# Mutating a minibinder against cotton carbonic anhydrase

The target, a carbonic anhydrase from Gossypium: MPGQAFVSRNIANMVPPFDQLRHTETGAVIEYAIKALKVKNILVIGHSRCGGVERLMNLPDDSDSHTYDFIDDWVKIGLPAKKKVLEENNGLPCEELLKLCEKESVNNSLGNLLTYPYVRDAMTSGQLALRGGYYDFVNGHFEQWRAFTPAPPLPPMPQPF

The starting minibinder, 66 residues long: MTYKQRLKRAIRQFLPILRAEKGLSDEELLDELNALRVIVGNFYPDPNDPESRKPTGTEYLNVYEQ

Computed backbone of the complex, before any changes:
Amino acid sequence: MPGQAFVSRNIANMVPPFDQLRHTETGAVIEYAIKALKVKNILVIGHSRCGGVERLMNLPDDSDSHTYDFIDDWVKIGLPAKKKVLEENNGLPCEELLKLCEKESVNNSLGNLLTYPYVRDAMTSGQLALRGGYYDFVNGHFEQWRAFTPAPPLPPMPQPF
Amino acid sequence: MTYKQRLKRAIRQFLPILRAEKGLSDEELLDELNALRVIVGNFYPDPNDPESRKPTGTEYLNVYEQ
């Protein structure tokens, strides 16, 4: 189909780890992309002002309190990204931490893709590349990077155009 | 700018990178685009753009249409 990209839209552009009992619709989307469509690239696009990542950053650390049953369970996919950002950047303002987490959540999702056996197989055979992206609403800038390959180094912080 | 316009702009900024990595012709780039899976979230919600409030889903998006 000329000029068409195949797009999967979800809350906060997250990919869960492989789990046949949780978030199974997303697992089916990934399985179909690899086994049926044989895609050559998966691009996960994060973005500025992400409400789902903002919710993730505001979740209580030590509470089982859950305002949302499904939304909170979904955004918790990004908990490893939140933990890493907070541990590495203690003392930054909340808005700076949100930006860092928006990008780190993309990397977390890329890492979770490797928990799918058929994703690993497609990457090992050289048929699939995993890529991160970040779209900044303020300047319209899009940044892209390769993951888990001996490719050029990931781009630095987003640059204005 | 609508949700779809922003997504198209992001993907259009990706296409030159993909072309350069592999030295693709125009026809080859279209083939690579058809073999791309994009995982994306809801961009900034806009009360005047119903697409910015759509639920999750999967769709084809023509990145060259305005």

The binder's first strand, residues 36–40, lies between two target strands and forms backbone hydrogen bonds with F6–N10 on one side and N41–I45 on the other. Its second strand pairs with the target's A5–R9. Its first helix rests against the target's Y135, F137, F142 and Q144 and reaches toward R131 and R146.

All structures and binding effects here are model predictions, and experiments might show something different.

## 1. I39E

The I39E variant should bind the target far less tightly than the running best, the starting design. Binder I39, in the first strand, packs against the target's N13, V15 and V44. With glutamate, no reliable complex emerges, probably because burying a charge among these residues is costly.

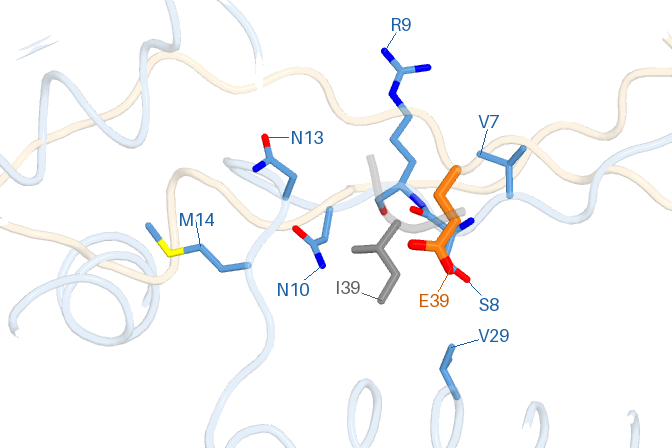
I39E overlaid on the earlier pose near target N13, M14 and V29, with the old side chain gray, the new one orange and target residues blue. Throughout, dashed lines are the polar contacts of just the one model drawn; the text counts only contacts that most of the models share.

## 2. L36R

The L36R variant shows much poorer predicted binding. L36 begins the binder's first strand and rests on the target's N41. Arginine leaves the model unable to place the binder confidently. A long, positive side chain may be unwelcome so near the target's K38 and K40.

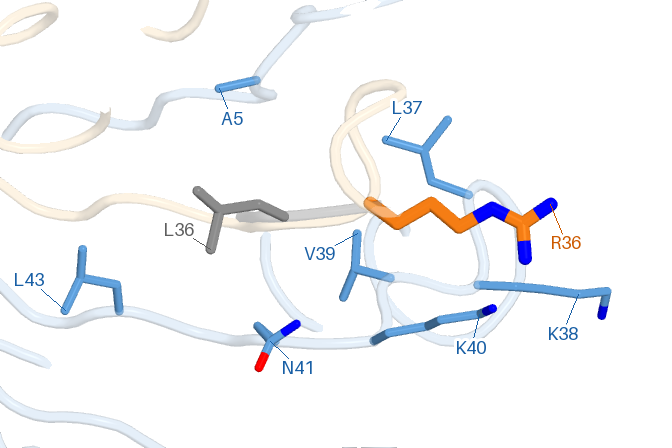
L36R with target K38, K40, N41 and L43.

## 3. I39F

The predicted effect of I39F on binding is strongly negative. Phenylalanine preserves the hydrophobic character of the isoleucine that meets the target's V15 and V44, yet it too yields no dependable pose. Together with I39E, this suggests that the site selects for shape as well as nonpolar character.

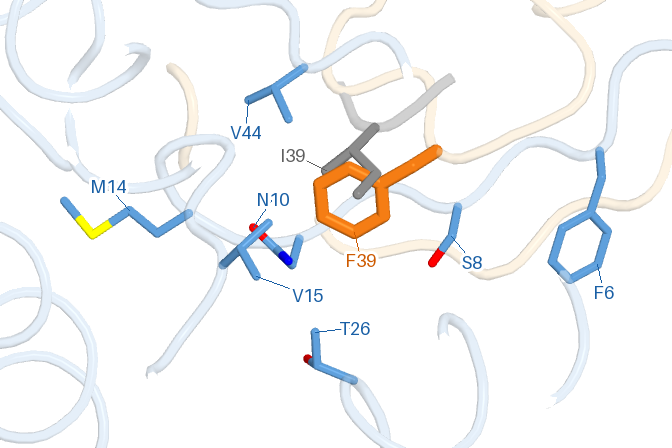
I39F with target F6, M14, V15 and V44.

## 4. L18A

What L18A does, in the model, is sharply reduce binding. L18, in the binder's first helix, only grazes the target's N41 and R131, yet alanine leaves no well-defined complex. Such light contact does not explain the loss. The leucine may instead support the binder's own fold.

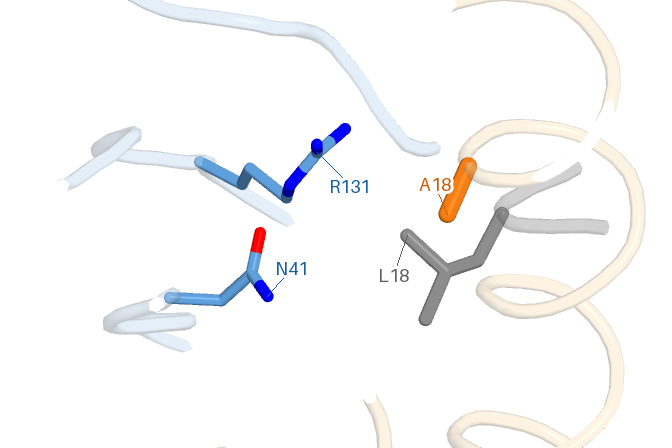
L18A with target N41 and R131.

## 5. V63I

The predicted outcome of V63I is a complex about as stable as before. This position, in the binder's tail, forms a backbone hydrogen bond with the target's G3. Isoleucine retains the bond, and its extra carbon finds no new partner. The starting design remains the running best.

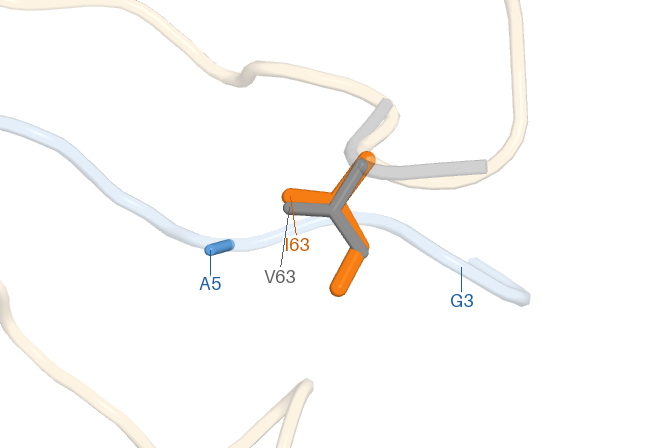
V63I with target G3 and A5.

## 6. R37M

The R37M variant should bind the target more tightly than the running best. In the binder's first strand, R37 packs against the target's F6, A33 and V39 and hydrogen-bonds to S8. Methionine gives up that bond, keeps the packing and strand pairing, and also reaches target I42. A flexible, uncharged side chain probably suits this largely hydrophobic pocket better. Nearby, binder L36 gains a backbone bond to target F6. R37M is carried forward.

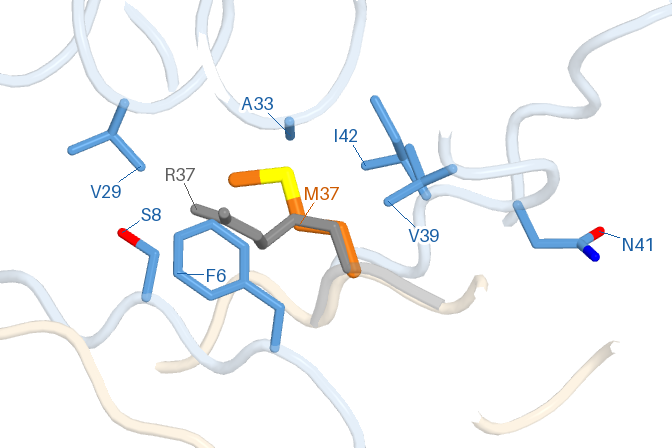
R37M with target F6, S8, A33, V39 and I42.

## 7. G57W

The G57W variant shows far poorer predicted binding. G57, in the binder's second strand, pairs with the backbone of target R9. Tryptophan reaches the target's I11 and I71, but that pairing disappears, and binder T58 loses its packing on target F6, S8 and V29. The large ring apparently gains its contacts by displacing the strand.

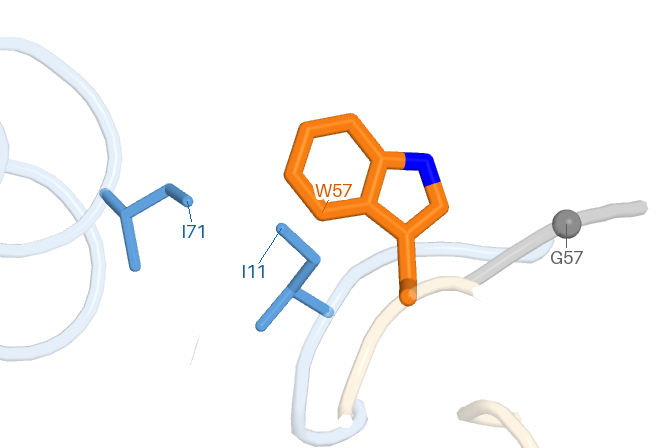
G57W with target I11 and I71, the old binder overlaid on the new pose.

## 8. E21Q

The predicted effect of E21Q on binding is neutral. E21, in the binder's first helix, forms salt bridges with the target's R131 and R146. Glutamine replaces them with a hydrogen bond to R131, so the charge appears dispensable, perhaps because water weakens surface ion pairs. The running best keeps E21.

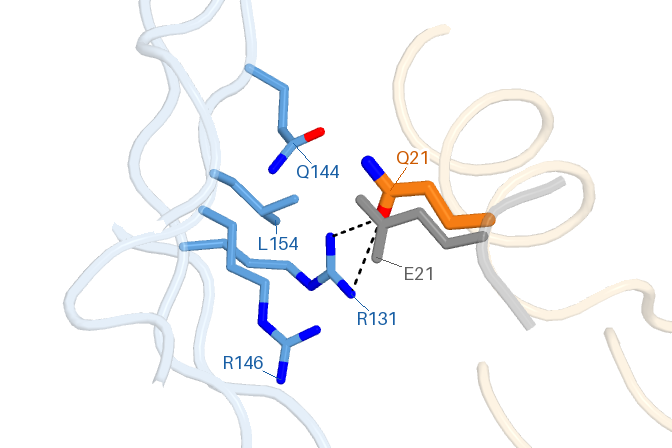
E21Q with target R131, Q144 and R146.

## 9. L18N

What L18N does, according to the model, is reduce binding. Asparagine forms a hydrogen bond with the target's R131, which leucine hardly touches. As with alanine, the loss of nonpolar bulk from the binder's helix may be the cost, and the new bond does not repay it.

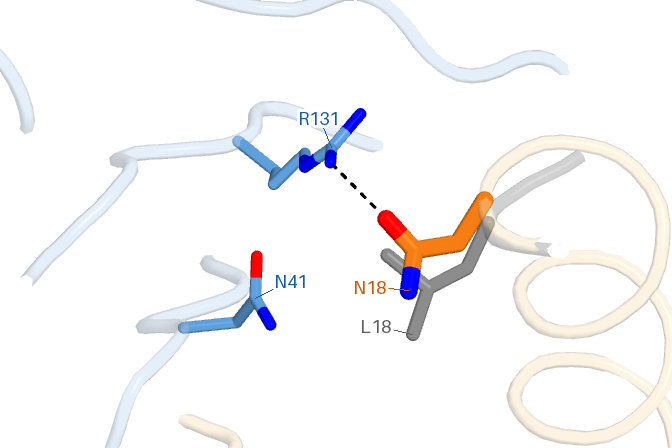
L18N with target N41 and R131.

## 10. A35I

The predicted outcome of A35I is an essentially unchanged complex. A35 ends the binder's second helix, packing on the target's K40 and bonding to the backbone of K40 and N41. Isoleucine does the same, although binder E32 loses its salt bridge to K40. The added bulk is tolerated but not retained.

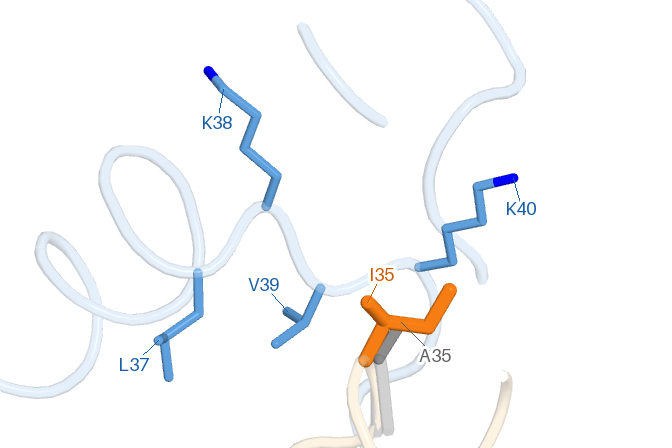
A35I with target L37, K38, V39 and K40.

## 11. V40L

The V40L variant should bind the target much less tightly than the running best. V40 closes the binder's first strand, pairing with the backbone of target S8 and N10 and packing on R9. Leucine gives no trustworthy pose. It is longer and lacks valine's strand-favoring β-branch, and either difference could disturb a close fit.

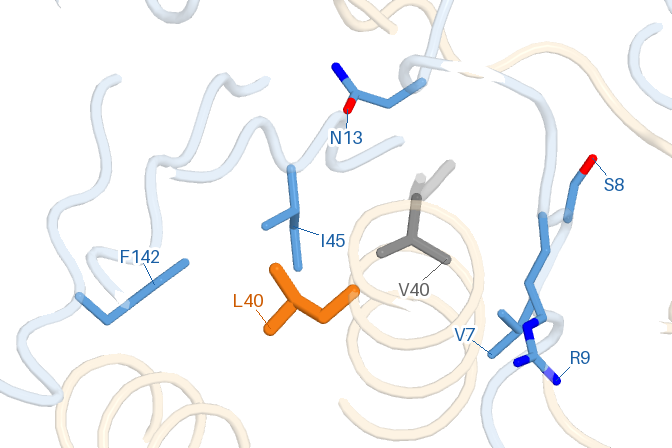
V40L overlaid on the earlier pose, with target V7, S8, R9, I45 and F142.

## 12. L18D

The L18D variant shows much poorer predicted binding. Aspartate might seem a partner for the target's R131, which leucine skims, but it makes no lasting target contact. The pose shifts, and binder Y3, L7 and A10 lose their packing on target R9, V7 and Y135, respectively. This fits the idea that L18 helps position the first helix.

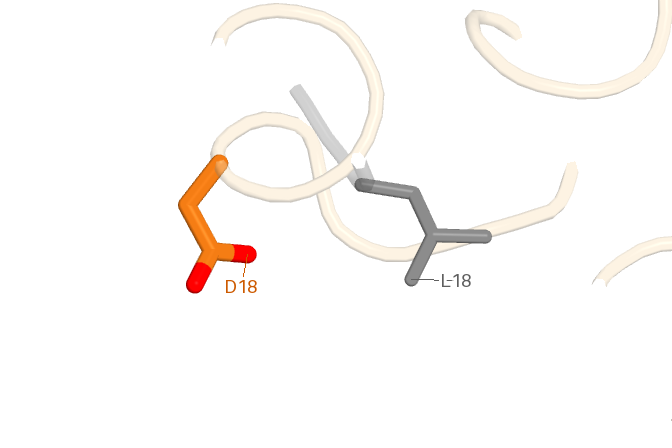
L18D with the old binder overlaid on the new pose and no target residue near enough to draw.

## 13. P55W

The computed effect of P55W on binding is neutral. P55 lies in the loop before the binder's second strand, against the target's I11. Tryptophan keeps that contact and extends to target I71. The loop evidently has room for the ring, but the extra contact brings no clear gain, and proline stays.

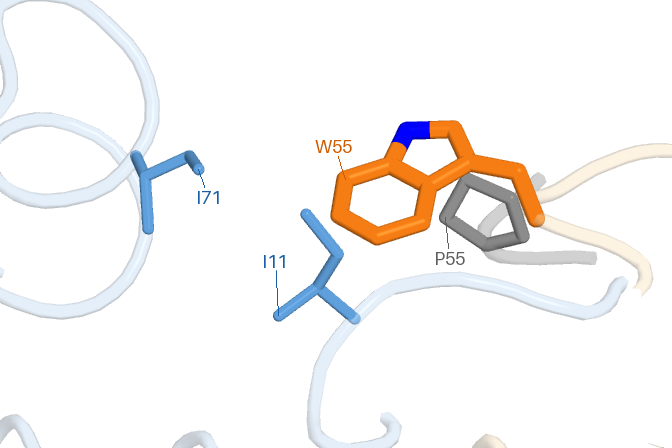
P55W with target I11 and I71.

## 14. V38L

What V38L does, in the model, is leave binding as it was. In the binder's first strand, leucine preserves valine's backbone bonds to target F6 and S8 while trading packing on I45 for A5, V7 and L43. Binder L61 meanwhile loses contact with target V7. One hydrophobic arrangement seems as good as the other, and V38 is kept.

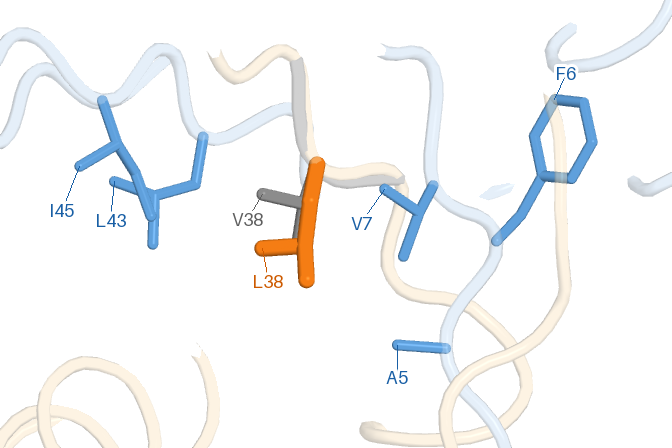
V38L with target A5, V7, L43 and I45.

## 15. L18K

The predicted outcome of L18K is a less stable complex. Lysine puts a positive charge beside the target's R131, where leucine made little contact. Binder F14 loses its packing on target L43, and binder E21 its salt bridge to R146. Repulsion may contribute, but small, polar and acidic replacements also fare worse, which points to the loss of leucine itself.

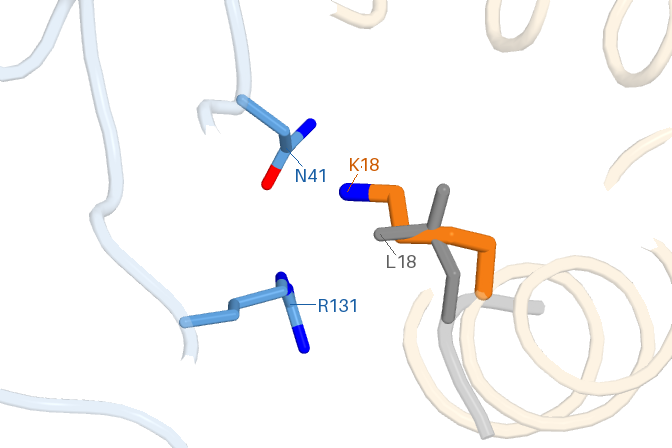
L18K with target N41 and R131.

## 16. R6H

The R6H variant should bind the target more tightly than the running best. Early in the binder's first helix, R6 packs on the target's F137. Histidine keeps this contact, and also packs on and hydrogen-bonds to target Y135. Binder R9 settles against target Y135 and G140 as well. The shorter polar side chain seems better placed to engage the tyrosine. R6H joins R37M in the running best.

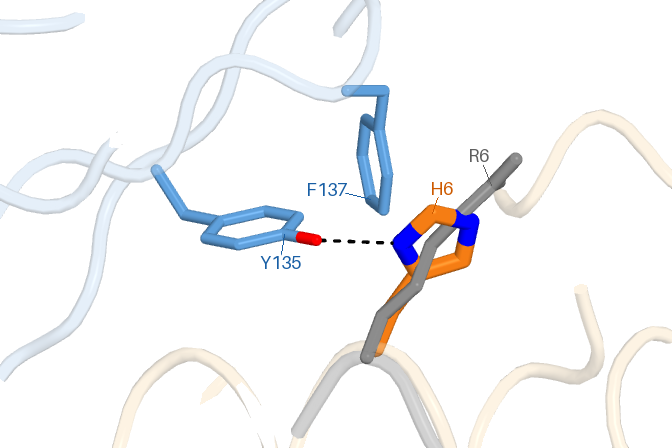
R6H with target Y135 and F137.

## 17. A35L

The A35L variant shows essentially unchanged predicted binding. Leucine keeps alanine's interactions with the target's K40 and N41 and adds packing on V39. As with isoleucine, a larger side chain earns nothing, suggesting that this position contributes mainly through its backbone. A35 stays.

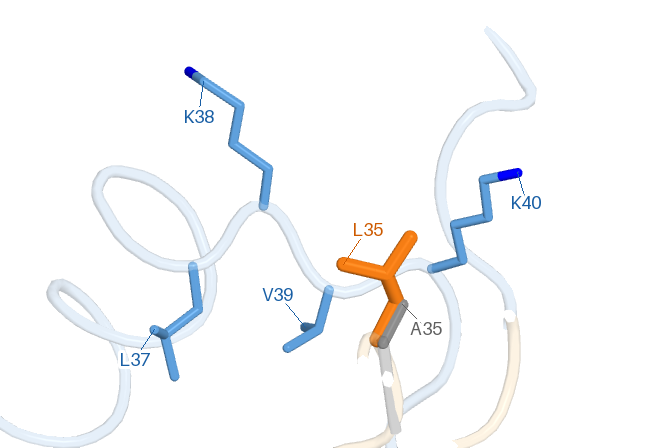
A35L with target K38, V39 and K40.

## 18. P55I

The predicted effect of P55I on binding is positive. In the current model, the binder's loop proline only brushes the target's R9, N10 and I11, whereas isoleucine packs against I11. Tryptophan also reached I11, without benefit, so the advantage may lie in a compact, branched shape that suits this loop. The running best becomes R6H/R37M/P55I.

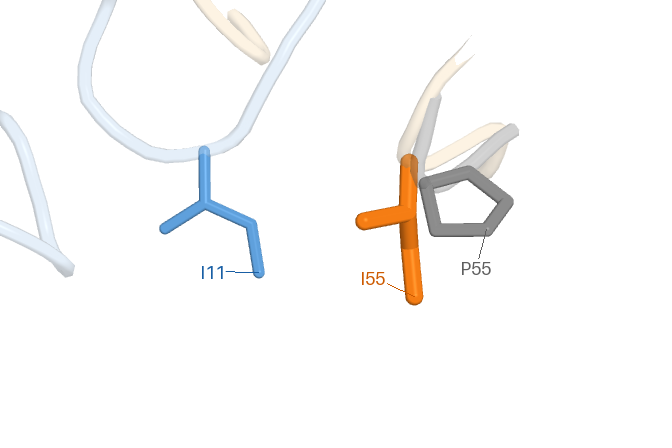
P55I with target I11.

## 19. H6E

What H6E does, according to the model, is leave binding about as it was. At this helix position, glutamate retains histidine's hydrogen bond and packing with target Y135 but loses contact with F137. Engaging Y135 therefore seems to matter more than having a ring. The running best keeps H6.

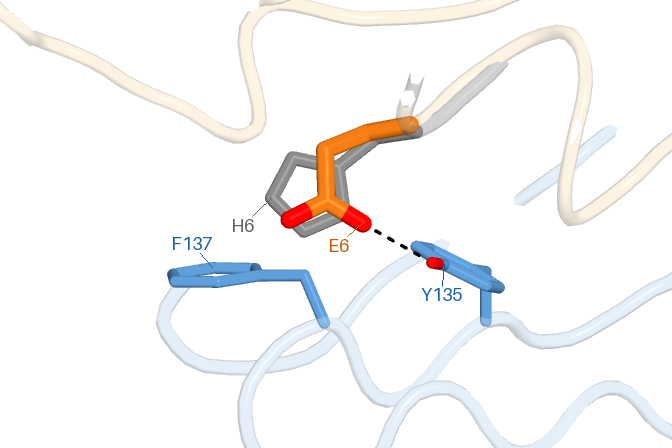
H6E with target Y135 and F137.

## The final design

The best design overall is R6H/R37M/P55I. Its interface is modelled with confidence, and it is predicted to bind far better than the starting design.

Its sequence: MTYKQHLKRAIRQFLPILRAEKGLSDEELLDELNALMVIVGNFYPDPNDPESRKITGTEYLNVYEQ

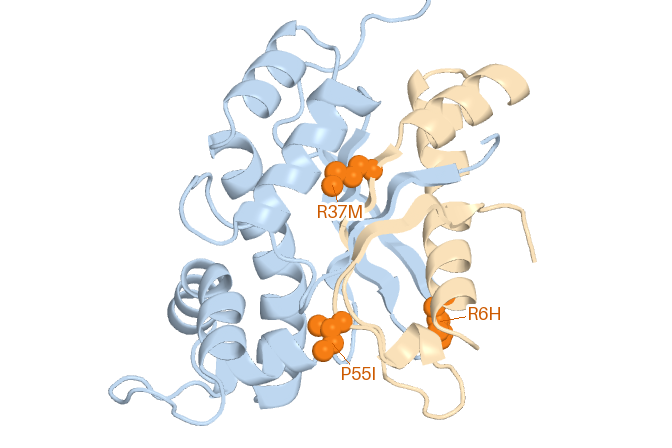
The final complex, with the target pale blue, the binder pale orange and the side chains of R6H/R37M/P55I as orange spheres.

## What this target wants from a binder

The predictions favor an interface carried by backbone pairing along binder residues 35–40 and 57–61. Within the first strand, they favor methionine at 37 for the pocket lined by target F6, I30, A33, V39 and I42, along with leucine at 36 and the β-branched I39 and V40. Position 38 accepts valine or leucine. In the second strand, glycine at 57 preserves the pairing with target R9.

Around this core, the models prefer a binder residue at 6 that hydrogen-bonds to target Y135, such as histidine or glutamate, and isoleucine at 55 against target I11. Leucine at 18 is favored despite its slight target contact. Positions 35 and 63 tolerate somewhat larger aliphatic side chains, and 21 accepts glutamate or glutamine.

The changes to avoid, by these predictions, are charge at 36, 37 or 39, extra bulk at 39, 40 or 57, and small, polar or charged replacements for L18. An added contact is favored only when it leaves the strand pairing and helix placement intact, and even then it may bring no gain.